Biochemist: What is the starting design, and how does it sit? Our target is a bacterial IS3/IS911 family transposase protein: MKRKWDARTKARIVLEGLMGGCVNEICRNHELRPGLYYKWRGHFLEHCHLIFEEQPRAPSQSDLAVENEKLKRLVGELTLELNKGGSLR

The binder is an antibody Fv, with each chain numbered sequentially: VH: QVQLVQSGAEVKKPGASVKVSCKASGYDFLKYSINWVRQAPRQGLEWMGMIEPLKGLTRYAQKFKDRVTMTRDTSTSTVYMELSSLRSEDTAVYYCARLRLINPRSKEGDYWGQGTLVTVSS VL: DIVMTQTPLSLSVTPGQPASISCRSSESLLDDEGDQALYWYLHKPGQPPQLLIYLASNRDSGVPDRFSGSGSGTDFTLKISRVEAEDVGVYYCMQTVQEAITFGGGTKVEIK

Modelled complex:
């Protein structure tokens, strides 16, 4: 049966591995095959710049939508830090 | 106009190391993983590992884990694969590749380097 | 690591005739979003490998429609409806559902 993963959850799981977590352990904890984790991580890295592009309209707000915007901004800051040529490594 | 250009052929003695380079151009180097795949004479394709250039994070095939090191230089958009303790069975063509391994919505296809022949002989 | 077993090891085909290549995996290649993490490559001498099929059944850009992929779980097939001279080479299946990527042993396709 297919599991439905919301965007916030995928982003948090991806970030766990990018911040130094053990991917095999992360996948076990979330009952996730490693290939899917790396598929999400690849997609994230390919498109992470989009959170800094202006949107035509601000999304209609809910508690979850507000939380999602904060997470996107945090991801953008992390991505910029990582792009400094490995200052975190 | 994505290009992956590899360093030239090498001849090595058993026990030595080899370091093959793969210079990327025509795309954002930090966004895409580079995989290394080899083919020995009369053998199949063999995945060796991959590197994510942003943080230099790597995954290695178990067979090579103790002998392979993949690195990158973000200032030159270049990845490196170093294989140590070479044996005659490491004679192969080594490829770097940016693979289309994820969803159908990506417009990007596969991009492969031209291959680097490494010959290990006494 | 997931073992990928291809059959046959080689195939000699009269031009214009169909060909079918089987790939069997030691574990299901179905991921948790419902994609079959299975890829088909053609490797011609003197060239890098060429992607033909991604996610079991999708043709890569520029791949002729005589190539089709099918299958699910552990059993996958690449079909060439009419083999042409330029189709000669070694065909490989590849999986990405686990941390280690693995290829099948290859199937050599030749023209009679």
């Amino acid at each position: 049966m297919k599991r439905k993963w919301d965007a916030r959850t995928k982003a948090r799981i991806v970030l766990e591995g990018l911040m130094g977590g053990c991917v095999n352990e992360i996948c076990r904890n979330h009952e996730l095959r490693p290939g899917l984790y790396y598929k999400w991580r690849g997609h994230f890295l390919e498109h992470c710049h989009l959170i800094f592009e202006e949107q035509p309209r601000a999304p209609s707000q809910s508690d979850l939508a507000v939380e999602n915007e904060k997470l996107k901004r945090l991801v953008g800051e992390l991505t910029l830090e990582l792009n400094k040529g490995g200052s975190l490594r | 106009q994505v290009q992956l250009v590899q360093s030239g052929a090498e001849v090595k003695k058993p026990g030595a190391s080899v370091k093959v380079s793969c210079k990327a151009s025509g795309y954002d180097f930090l966004k895409y993983s580079i995989n290394w795949v080899r083919q020995a004479p009369r053998q199949g394709l063999e995945w060796m590992g991959m590197i994510e250039p942003l943080k230099g994070l790597t995954r290695y095939a178990q067979k090579f884990k103790d002998r392979v090191t993949m690195t990158r230089d973000t200032s030159t958009s270049t990845v490196y694969m170093e294989l140590s303790s070479l044996r005659s069975e490491d004679t192969a063509v080594y490829y770097c590749a940016r693979l289309r391994l994820i969803n159908p919505r990506s417009k990007e296809g596969d991009y492969w380097g031209q291959g680097t022949l490494v010959t290990v002989s006494s | 690591d997931i073992v990928m077993t291809q059959t046959p090891l080689s195939l000699s085909v009269t031009p214009g005739q169909p060909a079918s290549i089987s790939c069997r995996s030691s574990e299901s290649l179905l991921d948790d979003e419902g994609d079959q993490a299975l890829y088909w490559y053609l490797h011609k001498p003197g060239q890098p490998p060429q992607l033909l099929i991604y996610l079991a059944s999708n043709r890569d850009s520029g791949v002729p429609d005589r190539f089709s992929g099918s299958g699910s779980g552990t059993d996958f097939t690449l079909k060439i409806s009419r083999v042409e001279a330029e189709d000669v080479g070694v065909y490989y299946c590849m999986q990405t559902v686990q941390e280690a990527i693995t290829f099948g042993g290859g199937t050599k396709v030749e023209i009679k």

Structural biologist: Every structure and binding effect we discuss is a computed prediction, not a measurement. The light chain presents acidic side chains to the target's basic K10, R33 and K39. The heavy chain lies along a helical stretch, meeting target Y38, R41, L45, E46 and H49. This design is our first template; any mutant that outranks the template replaces it.

Biochemist: What happens with heavy-chain K31G and E52Y together?

Structural biologist: The pair is predicted to destabilize the complex severely. In the template, heavy-chain K31 rests against target L45, E46 and H49 and hydrogen-bonds to H49, while heavy-chain E52 forms a salt bridge with target R41. The mutant cannot be placed reliably. Losing either the lysine's reach or the glutamate's charge could be responsible.

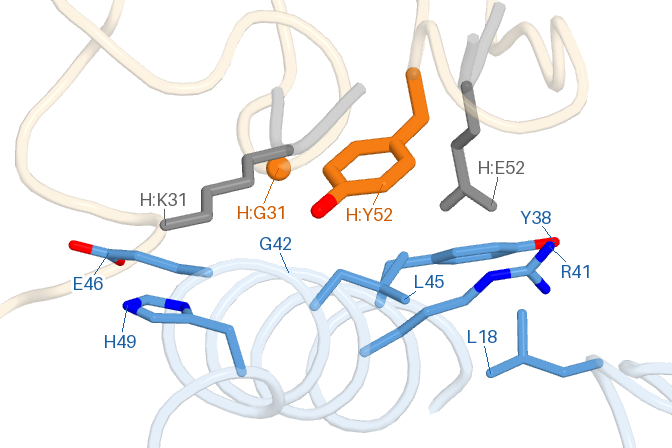
Heavy-chain K31G and E52Y near target R41, L45, E46 and H49, with old side chains gray, new ones orange and target residues blue. Each close-up shows one of several predicted models, with close polar atoms joined by dashes; the discussion ignores those that don't recur across predictions.

Biochemist: And light-chain E33F?

Structural biologist: This mutant is expected to be a far weaker binder. The glutamate pairs with target K10 and K39, nestles against L36 and W40, and hydrogen-bonds to W40. No dependable pose emerges with phenylalanine, which presumably cannot satisfy those polar partners.

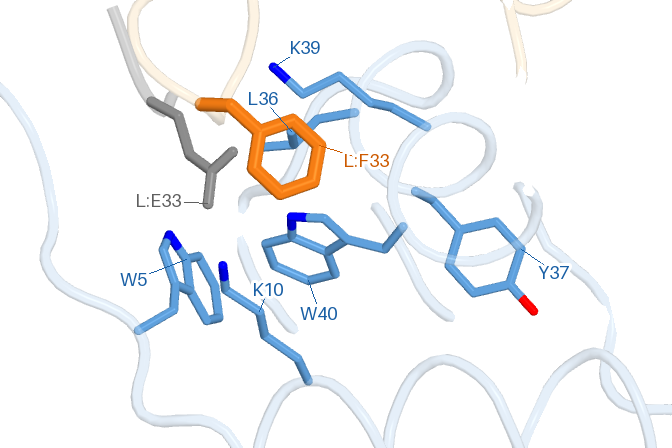
Light-chain E33F laid onto the template's pose, with target K10, L36, K39 and W40.

Biochemist: How about heavy-chain K55D with I102G?

Structural biologist: Predicted binding is about unchanged, so the template stays. Heavy-chain position 55 trades a hydrogen bond to the backbone of target L18 for a salt bridge with target R41, and heavy-chain L54 gains contact with target L45. Meanwhile, glycine gives up most of the isoleucine's contact with target K39. A gain and a loss may cancel, or both may be small.

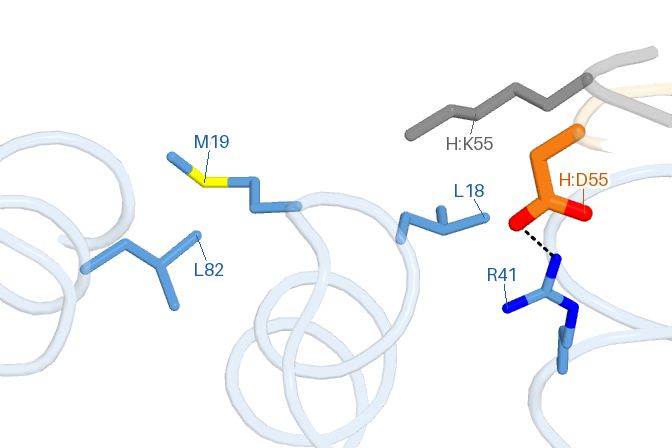
Heavy-chain K55D with target L18, M19 and R41.

Biochemist: What does heavy-chain K31R do?

Structural biologist: It is expected neither to help nor to hurt appreciably, and is not kept. Arginine lies against the same target residues as lysine, but its hydrogen bond goes to the backbone of target E46 instead of H49. Heavy-chain Y32 also loses its hydrogen bond to target E46. Either long, basic side chain seems acceptable here.

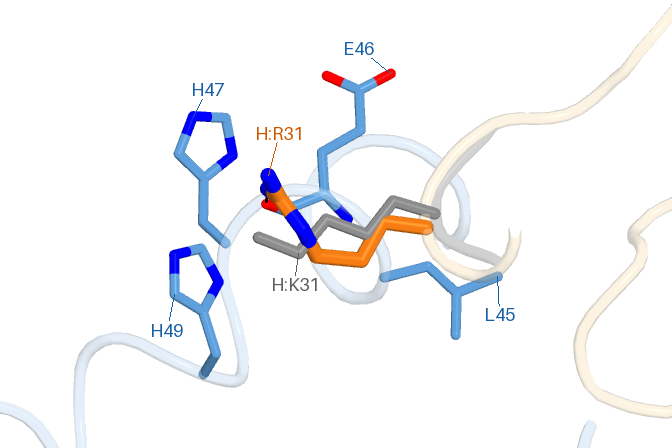
Heavy-chain K31R with target L45, E46 and H49.

Biochemist: And heavy-chain R59L?

Structural biologist: That edit is predicted to diminish binding. The arginine lies against target Y38, and the mutant's placement is uncertain. A flat, positively charged group often sits well on an aromatic ring, so the shorter, branched leucine may be a poor substitute.

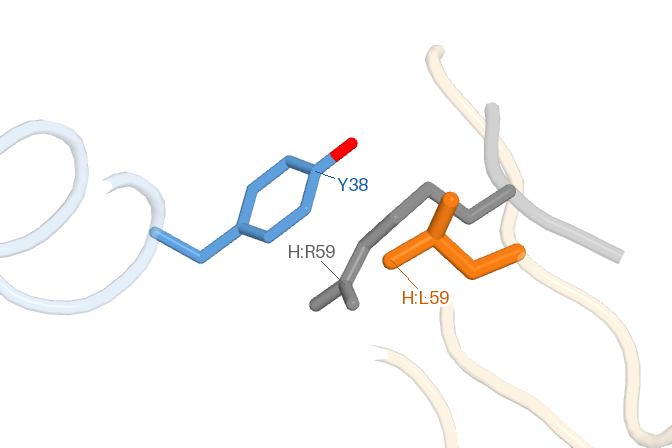
Heavy-chain R59L with target Y38.

Biochemist: What about light-chain T96L?

Structural biologist: It is expected to reduce affinity. Threonine and leucine both merely graze target G35, so the contacts do not explain the result.

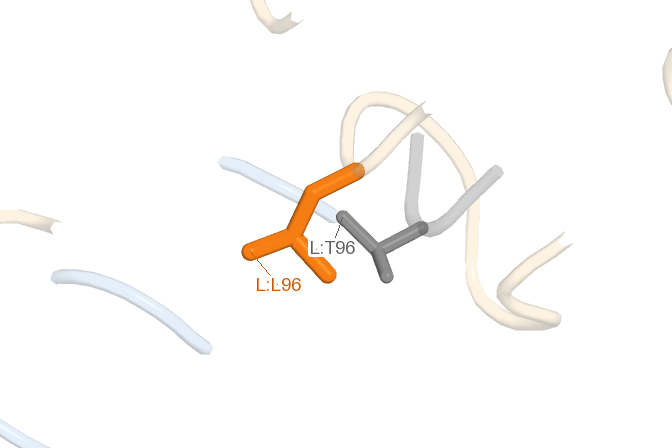
Light-chain T96L, with no target residue near enough to draw.

Biochemist: How does heavy-chain I102Y fare?

Structural biologist: It is predicted to boost binding, and this mutant becomes the template. Isoleucine leans on target K39, whereas tyrosine settles against target Y38. Light-chain D32 and E33 also gain contact with target W5. The benefit could come from the meeting of aromatic rings or from that wider adjustment.

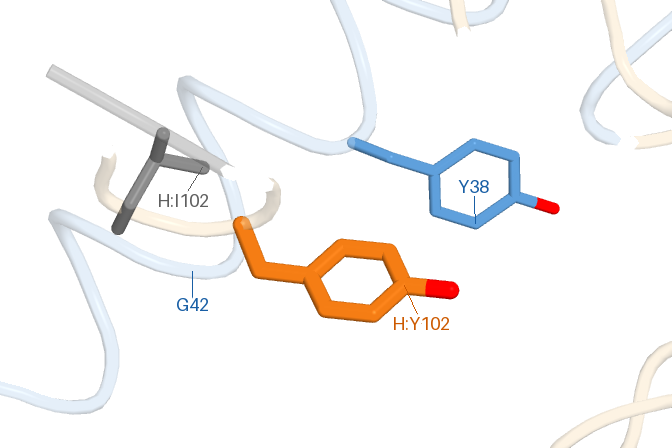
Heavy-chain I102Y with target Y38 and G42, the old binder laid onto the new pose.

Biochemist: What comes of heavy-chain N103K with light-chain T96S?

Structural biologist: Together they are expected to hurt. Heavy-chain N103 hydrogen-bonds to target H43 and E46, while lysine finds no lasting partner. Serine, like threonine, only brushes target G35, and the light chain's recent contacts with target W5 disappear. Losing the asparagine's hydrogen bonds is a plausible cause, though neither edit is isolated.

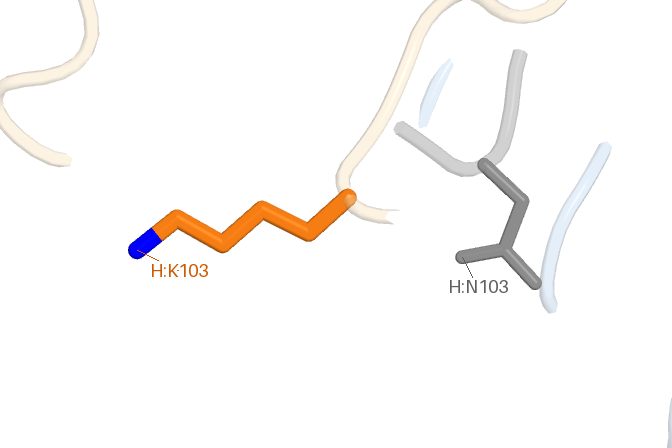
Heavy-chain N103K, the old binder laid onto the new pose, with no target residue near enough to draw.

Biochemist: Suppose heavy-chain K55D comes with light-chain Q98D?

Structural biologist: This combination is predicted to stabilize the complex, and both edits enter the template. Heavy-chain D55 again pairs with target R41 in place of the lysine's backbone bond. Light-chain Q98 hardly reaches the target, but aspartate there forms a salt bridge with target R33. Heavy-chain L54 and N103 gain contacts with target L45 and G42 respectively, while the light chain's first binding loop sheds some of its own. Both acids plausibly complement the target's arginines, but I cannot divide the credit.

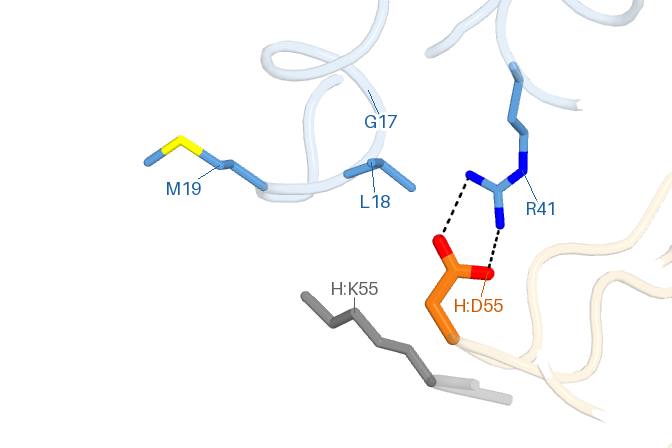
Heavy-chain K55D with target G17, L18, M19 and R41.

Biochemist: What does heavy-chain Y102G do to that template?

Structural biologist: Expected affinity stays about level, and tyrosine is retained. Glycine loses the close fit against target Y38, but heavy-chain L57 picks up target V23, and heavy-chain N103 exchanges a hydrogen bond to target G42 for one to H43. Those adjustments may compensate; the ring seems dispensable in this setting.

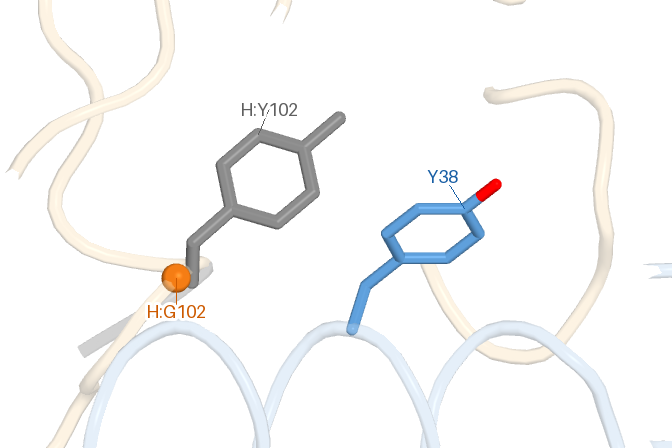
Heavy-chain Y102G with target Y38.

Biochemist: And heavy-chain E52R plus light-chain E99R?

Structural biologist: They are predicted to diminish binding sharply. In the template, heavy-chain E52 pairs with target R41, and light-chain E99 touches target P34. The mutant has no trustworthy pose. Repulsion from target R41 is a reasonable guess, although either charge reversal could be costly against this basic surface.

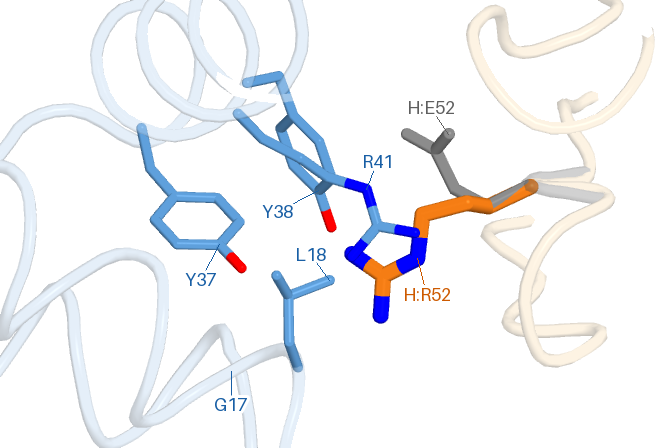
Heavy-chain E52R laid onto the template's pose, with target L18, Y38 and R41.

Biochemist: What about light-chain D32E and T96N?

Structural biologist: This mutant is expected to be a stronger binder and takes over as the template. Light-chain D32 engages target R3 and L36. The longer glutamate instead lies along target L32 and R33, forms a salt bridge and a hydrogen bond with R33, and uses its own backbone to bond to target W5. Heavy-chain N103 gains hydrogen bonds to target H43 and H47 but loses the one to G42, and heavy-chain Y32 loses its bond to target E46. Light-chain N96 still only skims target G35, so the glutamate offers the more visible explanation, but either edit may contribute.

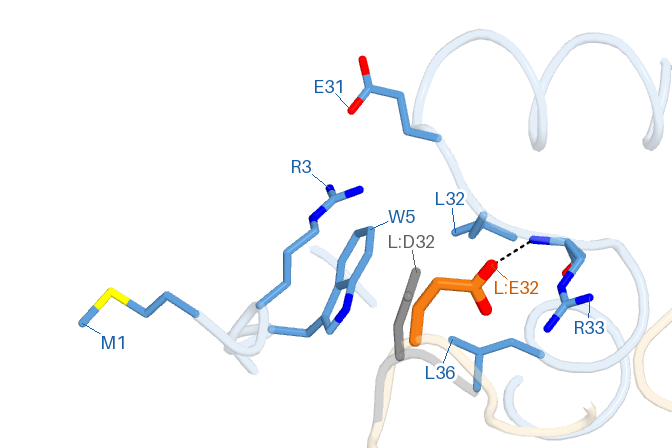
Light-chain D32E with target R3, W5, L32, R33 and L36.

Biochemist: How do heavy-chain E108K and light-chain E33Y fare?

Structural biologist: They are expected to reduce affinity greatly. Heavy-chain E108 scarcely meets target E46, whereas light-chain E33 holds target K10, K39 and W40. The mutant's arrangement is too uncertain to describe. The result echoes light-chain E33F, suggesting that an aromatic ring cannot replace this acid, though the heavy-chain edit may add to the loss.

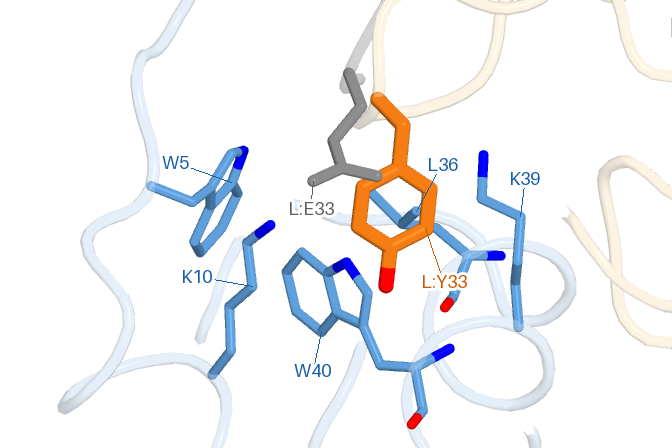
Light-chain E33Y laid onto the template's pose, with target K10, K39 and W40.

Biochemist: And heavy-chain Y102R?

Structural biologist: It is predicted to destabilize the complex markedly. The tyrosine's contact with target Y38 gives way to an arginine that hydrogen-bonds to the backbone of target G35 and presses against K39. Heavy-chain M50 also loses target Y38, and heavy-chain N103 loses target G42. Since glycine is tolerated in an earlier template, the likelier problem is a bulky positive group beside target K39, rather than the missing ring.

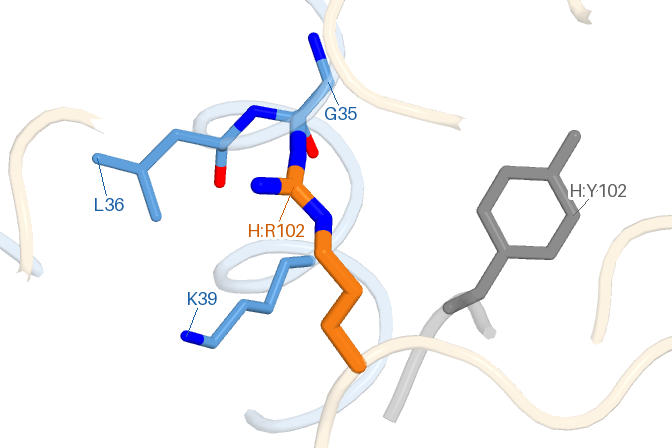
Heavy-chain Y102R with target G35, L36 and K39, the old binder laid onto the new pose.

Biochemist: What happens with light-chain D35T and E99T?

Structural biologist: The pair is expected to hurt badly. Light-chain position 35 loses its salt bridge with target K39, while position 99 stays at the fringe of target N24 and P34. Heavy-chain contacts shift too, with gains at target E46 and K39 and losses at Y38, G42 and L45. The missing salt bridge is the clearest suspect, but the edits cannot be separated.

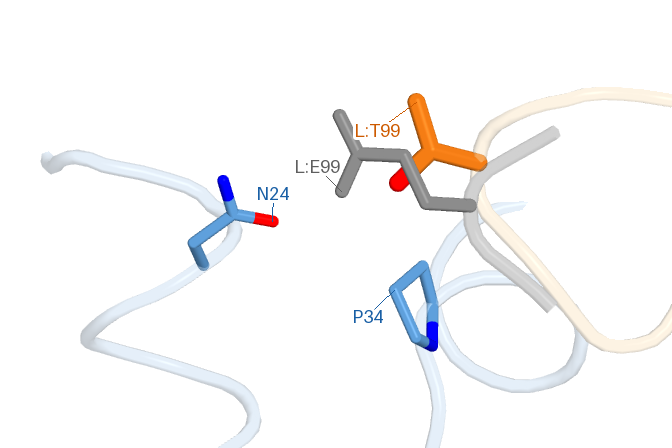
Light-chain E99T with target N24 and P34.

Biochemist: Which design ranks best overall?

Structural biologist: The one carrying heavy-chain K55D and I102Y with light-chain D32E, T96N and Q98D. It is expected to be a far stronger binder than the start, and its interface is modelled with confidence. Its sequence is: VH: QVQLVQSGAEVKKPGASVKVSCKASGYDFLKYSINWVRQAPRQGLEWMGMIEPLDGLTRYAQKFKDRVTMTRDTSTSTVYMELSSLRSEDTAVYYCARLRLYNPRSKEGDYWGQGTLVTVSS VL: DIVMTQTPLSLSVTPGQPASISCRSSESLLDEEGDQALYWYLHKPGQPPQLLIYLASNRDSGVPDRFSGSGSGTDFTLKISRVEAEDVGVYYCMQNVDEAITFGGGTKVEIK

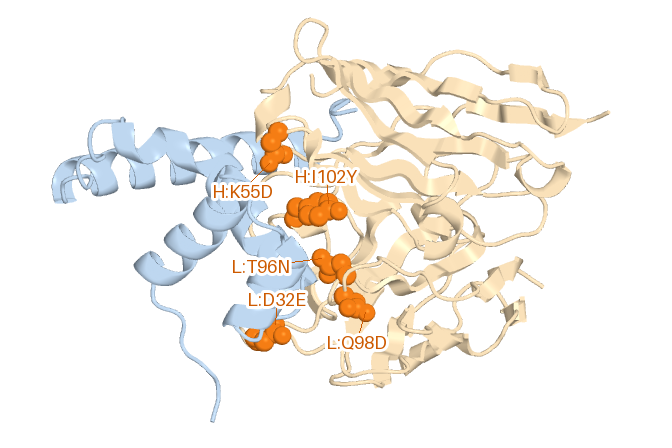
The whole final complex, with the target pale blue, the binder pale orange and side chains that differ from the start as orange spheres.

Biochemist: So what does this target want from a binder?

Structural biologist: The predictions favor acids facing its basic residues: light-chain E33 at target K10 and K39, light-chain D31 and D35 at K39, light-chain E27 and E32 at R33, and heavy-chain E52 and D55 at R41. They also favor covering target Y38 with heavy-chain R59, alongside M50, L57 and Y102, though that tyrosine is negotiable. Heavy-chain N103 supplies a compact hydrogen-bonding group for target H43, E46 and H47, and heavy-chain position 31 accepts lysine or arginine near target L45 and H49.

They argue against aromatic rings at light-chain 33, arginine at heavy-chain 102, and leucine at heavy-chain 59 or light-chain 96. Above all, they favor keeping the acids already paired with the target's lysines and arginines.